# Designing a minibinder for a group I intron endonuclease

The target is a group I intron endonuclease from Bacillota, possibly a single domain of it.

Target sequence: MDRHKELKTLYKQMSFPIGIFQIKNQVNGKTFIGSSKNLNSVFNRHRFQLKMNSHKNKNLQEEWNQYGPEAYSFDILETLKTDDIATENLPDVLASLEEKWLNSLKPYNEHGYNPPPKAKEDSRVS

Starting binder sequence: MTIKEKLYELFEEVLEARKPSLKEAASILYNAIEYLEDRPEGDDPNYKPYQEALDEAREIVEAAQ

Predicted starting complex, target first:
């Protein structure tokens, strides 16, 4: 058996706090909202991707390069209470929680880095 | 040792310790490993962020003593 695969499997069986986070440019006020199944490591993961110039959000990546790491704050917005949530329902509950924060903060265009909902929902052909 | 081998060596140590205080170290190492393995093949630079991840995780392990 591949030992590296065994270690990754062991890691994936651990539990972590789950919820919604914010990455905010303190200079211009733009924010990025996301959800994570591991709030303990989510900021290290995003910082790692940004340091590697490989973050999937190109606008966030460009402004990270322009303003520098010290311009950004990382905050947990809400931790999901999972005691009453079946594991199969967790992705939908987390997505709903993320949508709540997106609707509240509207971090689009000049207000943030999240892609606007129209870019995703206007695929009306399928 | 390659940076990948160093990451996995510490990852194994952290996971086998089974200490709640080391969950963050496990996550740091897992994230670095996943990023390293998702790279296009044909290039193997020893990037500073991988070494920083290793050092940060090691500091957490030492602090849990």
């Amino acid at each position: 058996m591949d030992r590296h695969k065994e270690l990754k499997t062991l890691y994936k069986q651990m539990s972590f706090p789950i919820g919604i986070f914010q990455i905010k440019n303190q200079v211009n006020g733009k924010t990025f909202i996301g959800s994570s199944k591991n709030l303990n490591s989510v900021f290290n993961r995003h910082r790692f991707q940004l340091k590697m110039n490989s973050h999937k959000n190109k606008n966030l990546q460009e402004e990270w390069n322009q303003y520098g790491p010290e311009a950004y704050s990382f905050d947990i917005l809400e931790t999901l209470k999972t005691d009453d949530i079946a594991t199969e329902n967790l992705p939908d509950v987390l997505a709903s929680l993320e949508e709540k924060w997106l609707n509240s903060l509207k971090p689009y265009n000049e207000h943030g880095y999240n892609p606007p909902p129209k870019a995703k929902e206007d695929s009306r052909v399928s | 040792m390659t940076i990948k081998e160093k990451l996995y060596e510490l990852f194994e140590e952290v996971l086998e310790a089974r200490k709640p205080s080391l969950k963050e170290a496990a996550s740091i190492l897992y994230n670095a490993i996943e990023y390293l393995e998702d790279r296009p093949e044909g290039d193997d630079p020893n990037y500073k962020p991988y070494q920083e991840a290793l050092d940060e995780a090691r500091e957490i392990v030492e602090a849990a003593q």

Every structure and outcome here is a computational prediction, untested by experiment.

## The polar positions of helix 2

Problem: In the binder's second helix, E24 grazes target N40 and N44, and E34 forms a salt bridge with target K8. What do E24->N and E34->A do together?

Solution: Predicted binding is stronger, and this mutant becomes the incumbent, the design to beat. N24 hydrogen-bonds to target N44, while A34 loses the bridge. The amide, which can both donate and accept hydrogen bonds, plausibly outweighs that loss.

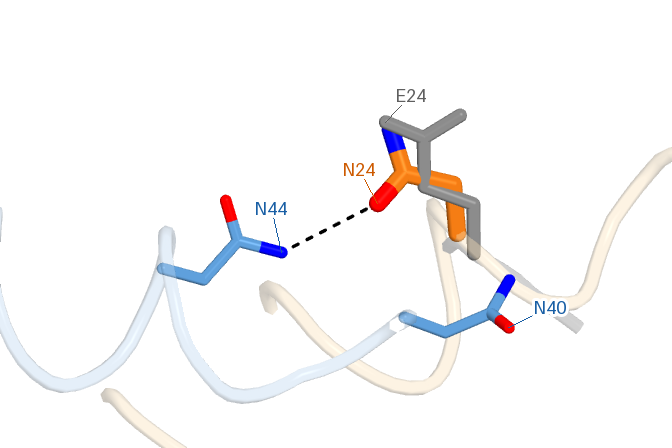
E24->N beside target N40 and N44, with the old side chain gray, the new one orange and target residues blue. Only one of the repeated predictions is pictured each time, with dashes for its possible hydrogen bonds; the description keeps to bonds found in a majority of the models.

Problem: Binder S21 and A34 have no steady target contacts. How do S21->E and A34->E fare?

Solution: The mutant ranks higher and is the new incumbent. E34 regains its bridge to target K8, while E21 stays out of contact. The bridge is the likelier cause, though neither substitution is tested alone.

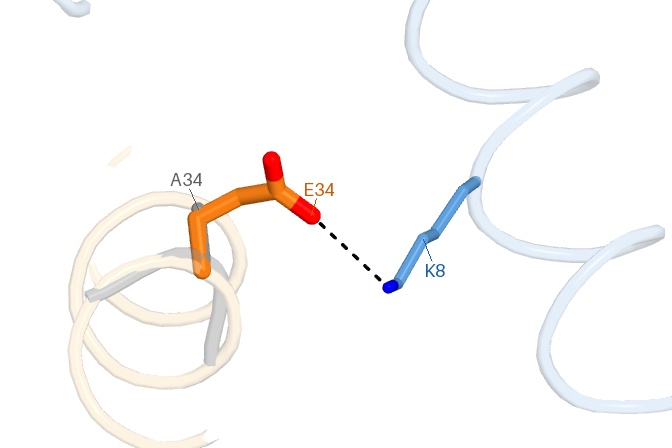
A34->E beside target K8.

## Around the target's Y11, N44 and F48

Problem: Binder L15 rests against target L7 and Y11, and binder A26 against the same Y11. What follows from L15->F and A26->Q?

Solution: The ranking is about level, so the incumbent stays. F15 reaches target L10, Y11 and M14, and Q26 brushes the last two. Binder K23 and S27 lose hydrogen bonds to target S15 and Y11, so gains and losses may cancel.

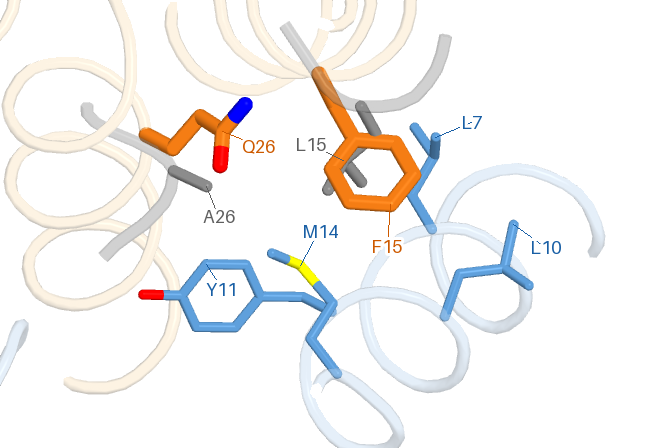
L15->F and A26->Q among target L7, L10, Y11 and M14.

Problem: In helix 3, binder P49 and Y50 both lie against target F48 and M52. What happens with P49->L and Y50->I?

Solution: The calculation strongly disfavors the pair, and it is dropped. L49 meets target K51 and M52, while I50 loses contact. Neither covers target F48 now, which suggests that the original rings fit this hydrophobic patch better.

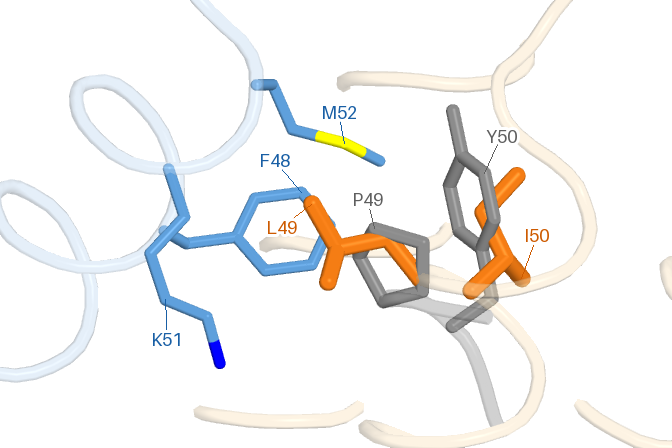
P49->L and Y50->I near target F48, K51 and M52.

Problem: Binder S27 hydrogen-bonds to target Y11 and nestles between it and N40. How does S27->R compare?

Solution: Predicted binding is much weaker, and serine stays. R27 bonds to the backbone of target N40 and touches S41, but leaves Y11. Binder K23 and N24 also lose hydrogen bonds, suggesting that the long side chain disturbs a close fit.

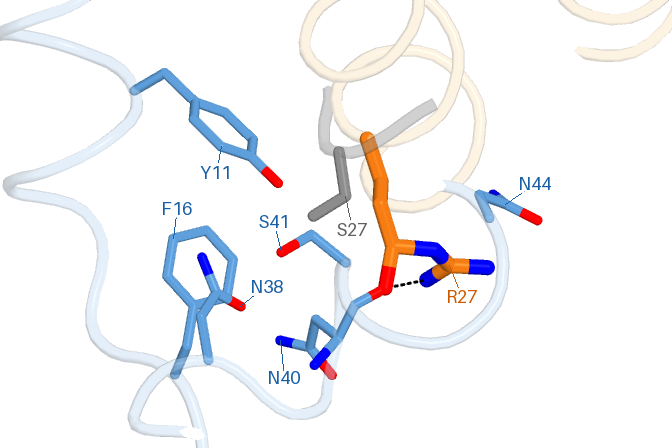
S27->R among target Y11, F16, N38, N40, S41 and N44.

Problem: Binder Y8 touches target H4, while binder K23 lies along target M14 and F16 and bonds to the S15 backbone. What do Y8->H and K23->S do?

Solution: By the score, little changes, and the incumbent holds. H8 still meets target H4, but S23 only skims target N40. Binder S27 switches its hydrogen bond from target Y11 to S41, and I33 and E34 settle against target K8, perhaps compensating.

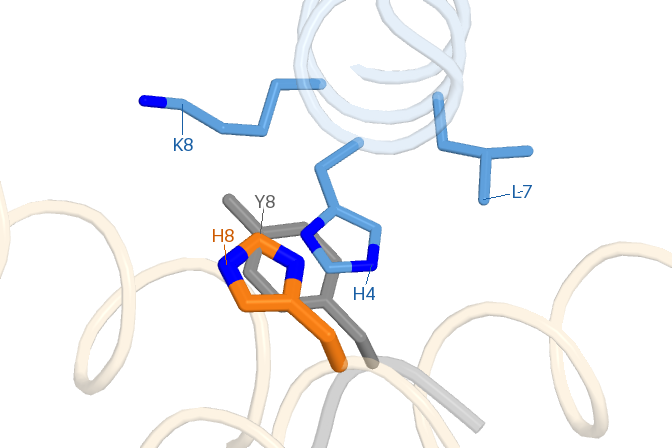
Y8->H near target H4, L7 and K8.

Problem: Binder E16 bridges to target R3, and binder A32 sits against target F48. Where do E16->A and A32->L rank?

Solution: They rank far lower and are discarded. A16 loses the bridge. L32 still touches target F48, but binder N24 and N31 lose bonds to target N44 and the S41 backbone. The missing charge, crowding by leucine, or both could be responsible.

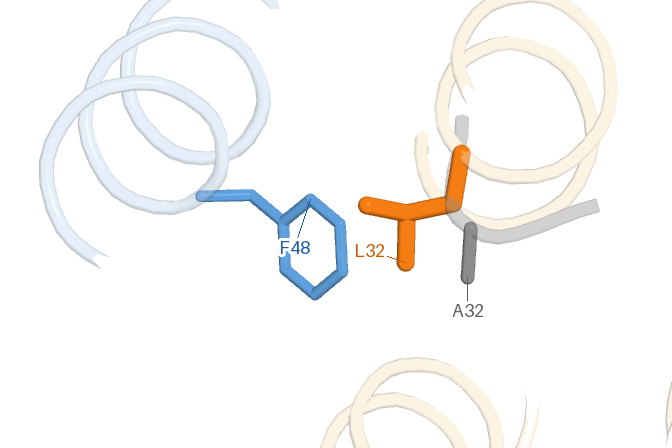
A32->L beside target F48.

Problem: Binder A17 makes no steady contact, and binder N24 bonds to target N44. What is the effect of A17->S and N24->E?

Solution: This mutant is inferior by the score and is set aside. S17 remains out of contact, E24 merely grazes target N40 and N44, and binder N31 loses a bond to target S41. Asparagine appears to suit this polar patch better.

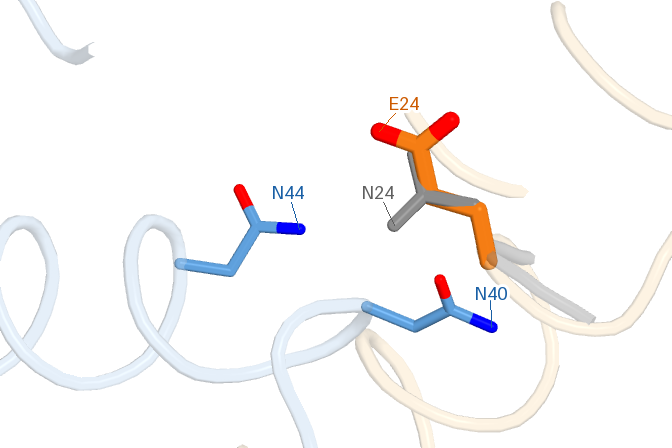
N24->E near target N40 and N44.

Problem: Binder A53 lightly touches target F48. What does A53->G do?

Solution: Predicted binding is essentially unchanged, and the incumbent remains. G53 has no steady contact, while binder Y35 gains one with target Q49. The alanine's methyl group seems to contribute little.

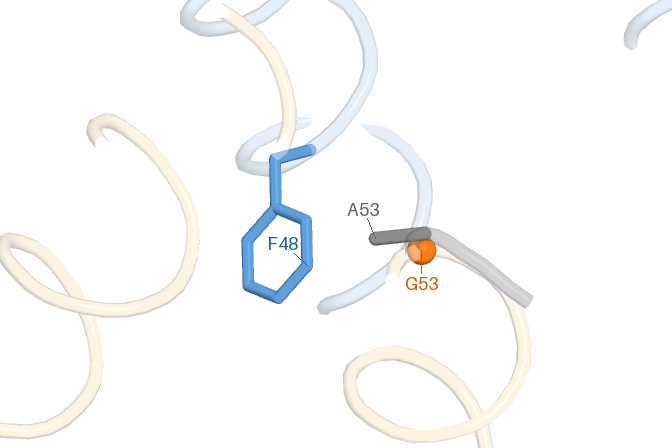
A53->G near target F48.

## The charged edges and their neighbors

Problem: Binder D44, in a loop, brushes target M52, and binder E52 bridges to target K51. How do D44->H and E52->R fare?

Solution: They are predicted to destabilize the complex greatly, and neither is kept. H44 loses contact, and R52 only grazes target K51. Replacing attraction with like charges is the probable cost, though the loop substitution may share the blame.

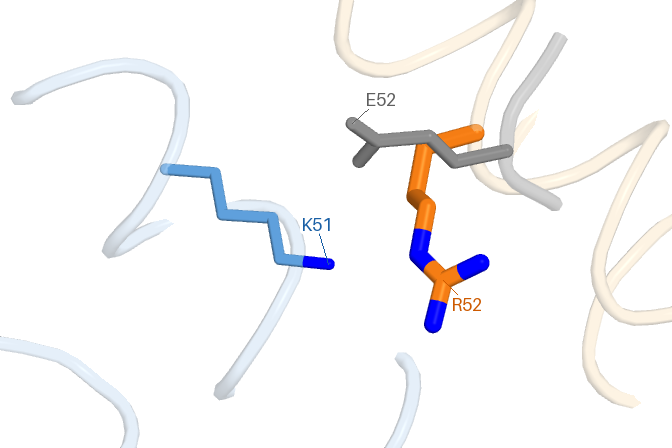
E52->R near target K51.

Problem: In helix 1, binder F11 lies against target L7 and Y11, and binder E16 pairs with target R3. What comes of F11->P and E16->F?

Solution: The mutant falls far below the incumbent. P11 makes no steady contact, and F16 exchanges the bridge for a faint touch on target L10. Besides removing the aromatic ring, proline may distort the helix, since it lacks a backbone hydrogen-bond donor.

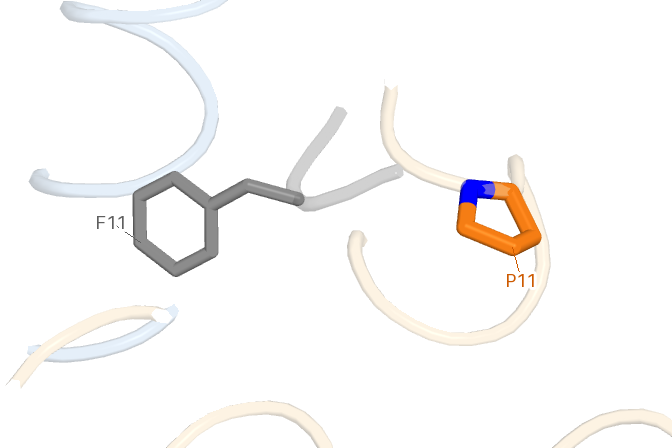
F11->P with the old binder laid onto the new pose, where no target residue is close enough to draw.

Problem: Binder N24 bonds to target N44, while binder Q51 has no steady partner. What about N24->E with Q51->K?

Solution: Predicted binding is weaker, so both are dropped. K51 stays out of contact, E24 loses the bond, and binder N31 again lets go of target S41. The same result with a different companion substitution strengthens the case for N24.

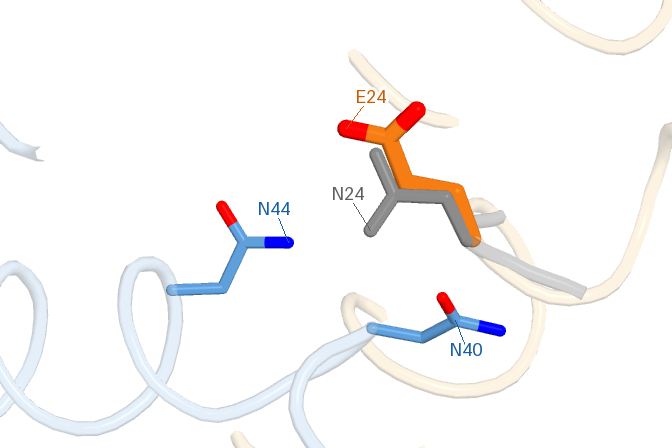
N24->E beside target N40 and N44.

Problem: Binder F11 contacts target L7 and Y11, and binder I28 skims target N44. What do F11->W and I28->L bring?

Solution: The calculation disfavors them, and the incumbent stands. W11 adds contact with target K8, and L28 presses against target N44. However, binder N24 loses its bond to that asparagine and binder Y30 leaves target K8, so the newcomers may displace useful neighbors.

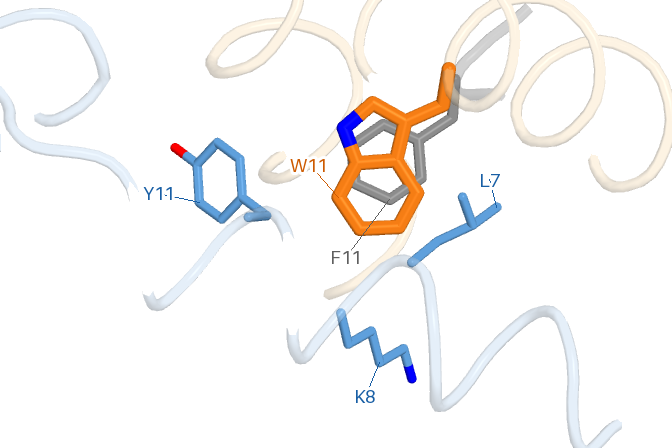
F11->W among target L7, K8 and Y11.

Problem: Binder E12 lies against target R3 and L7 and bridges to the arginine, while binder E34 bridges to target K8. How do E12->L and E34->Y compare?

Solution: The mutant is far inferior by the score and is not kept. L12 touches only target L7, and Y34 has no steady partner. These basic target residues apparently prefer acids, though the two losses cannot be separated.

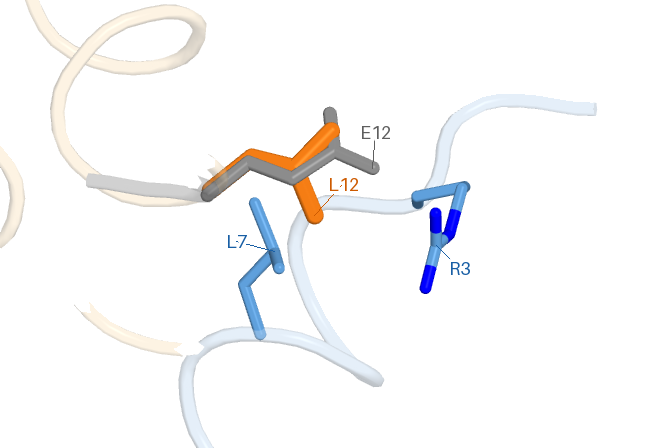
E12->L near target R3 and L7.

## The target-facing side of helix 2

Problem: Binder N31 bonds to the side chain and backbone of target S41 and lies against N44 and R45. What does N31->E do?

Solution: Predicted binding is much stronger, and this mutant becomes the incumbent. E31 keeps a hydrogen bond to target S41 and adds a salt bridge with R45, while binder N24 gains a bond to target N40. Glutamate probably supplies the reach and charge to pair with an arginine that asparagine only touched.

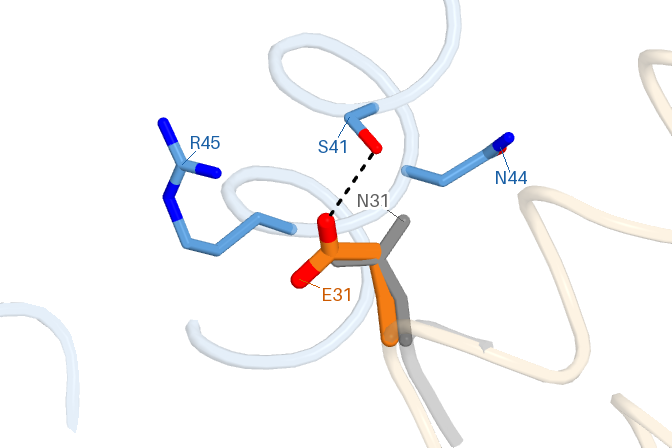
N31->E among target S41, N44 and R45.

Problem: Binder K23 contacts target M14, S15 and F16. Binder S27 now bonds to target Y11, N44 and the backbone of N40 and S41. What follows from K23->Y and S27->Y?

Solution: The mutant ranks lower, and both are discarded. Y23 retains only target M14. Y27 spreads across target Y11, M14, N40 and S41 and bonds to N40, but binder N24 loses its hydrogen bonds. The broader contact seems not to repay the disrupted network.

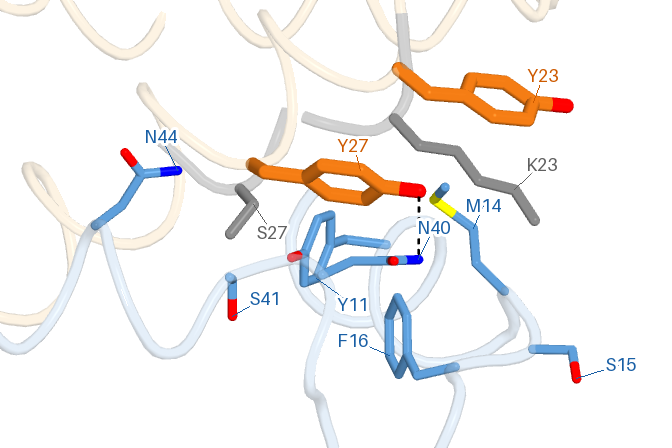
K23->Y and S27->Y among target Y11, M14, S15, F16, N40, S41 and N44.

Problem: Binder Y35 covers target F48, Q49, M52 and S54 and hydrogen-bonds to that serine. How does Y35->I fare?

Solution: It is predicted to destabilize the complex severely, so tyrosine stays. I35 meets only target R45 and F48, and binder S27 loses bonds as well. Isoleucine presumably lacks both the reach and the hydroxyl this site calls for.

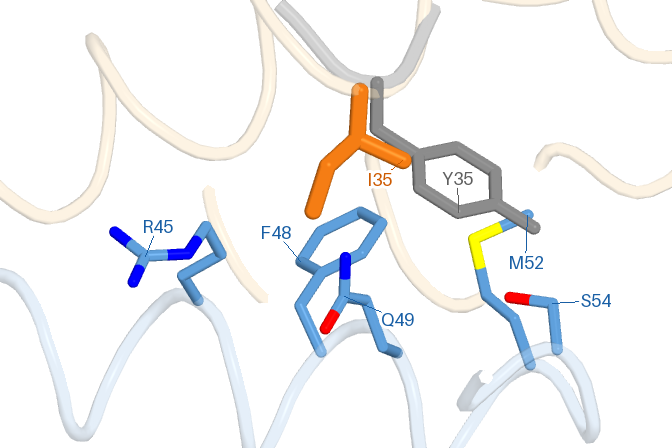
Y35->I among target R45, F48, Q49, M52 and S54.

Problem: Binder S27 bonds to target Y11, N40, S41 and N44. What happens with S27->N?

Solution: The calculation strongly disfavors it, and the incumbent remains. N27 keeps bonds to target Y11 and the N40 backbone, but binder K23 and N24 lose theirs to target S15 and N40. Every replacement tried here is larger and unsettles these neighbors, suggesting that serine fits especially well, although the penalty does not simply grow with size.

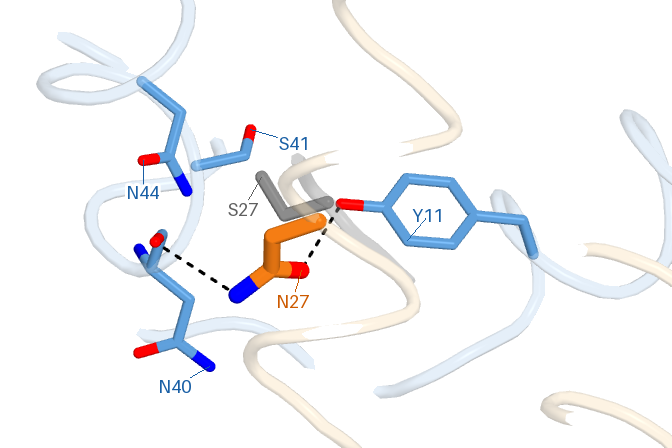
S27->N among target Y11, N40, S41 and N44.

## What this target wants

The best design carries S21->E, E24->N and N31->E. It ranks far higher than the start, with a confidently predicted interface.

Final binder sequence: MTIKEKLYELFEEVLEARKPELKNAASILYEAIEYLEDRPEGDDPNYKPYQEALDEAREIVEAAQ

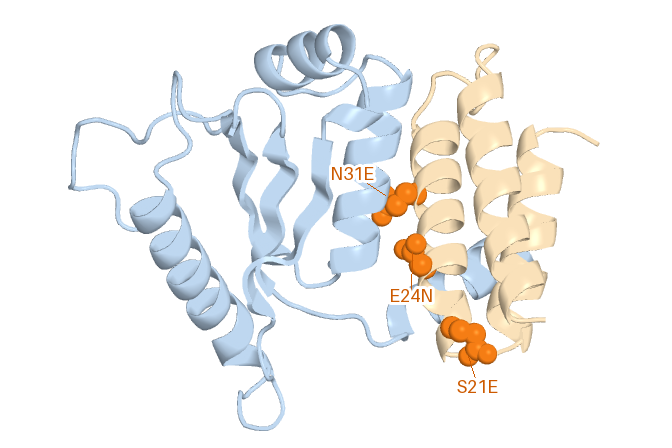
The final complex, with the target pale blue, the binder pale orange and side chains that differ from the start as orange spheres.

The predictions favor a polar center on binder helix 2: an amide at 24 for target N40 and N44, a small hydroxyl at 27 for target Y11 and its surroundings, and glutamate at 31 for target R45. Hydrophobic contacts flank it, with binder F11 against target L7 and Y11, and binder Y35, P49 and Y50 over target F48 and M52. At the edges, they favor acids at binder 12 and 16 for target R3, at 34 for target K8 and at 52 for target K51.

Binder positions 8, 15, 23, 26 and 53 appear more tolerant. The evidence is clearest for E31, S27 and Y35, each tested alone; the other preferences rest on paired substitutions. The calculations argue against enlarging position 27, removing the ring at 35, putting proline in helix 1, placing a positive charge opposite target K51, or trading salt bridges and hydrogen bonds for extra bulk.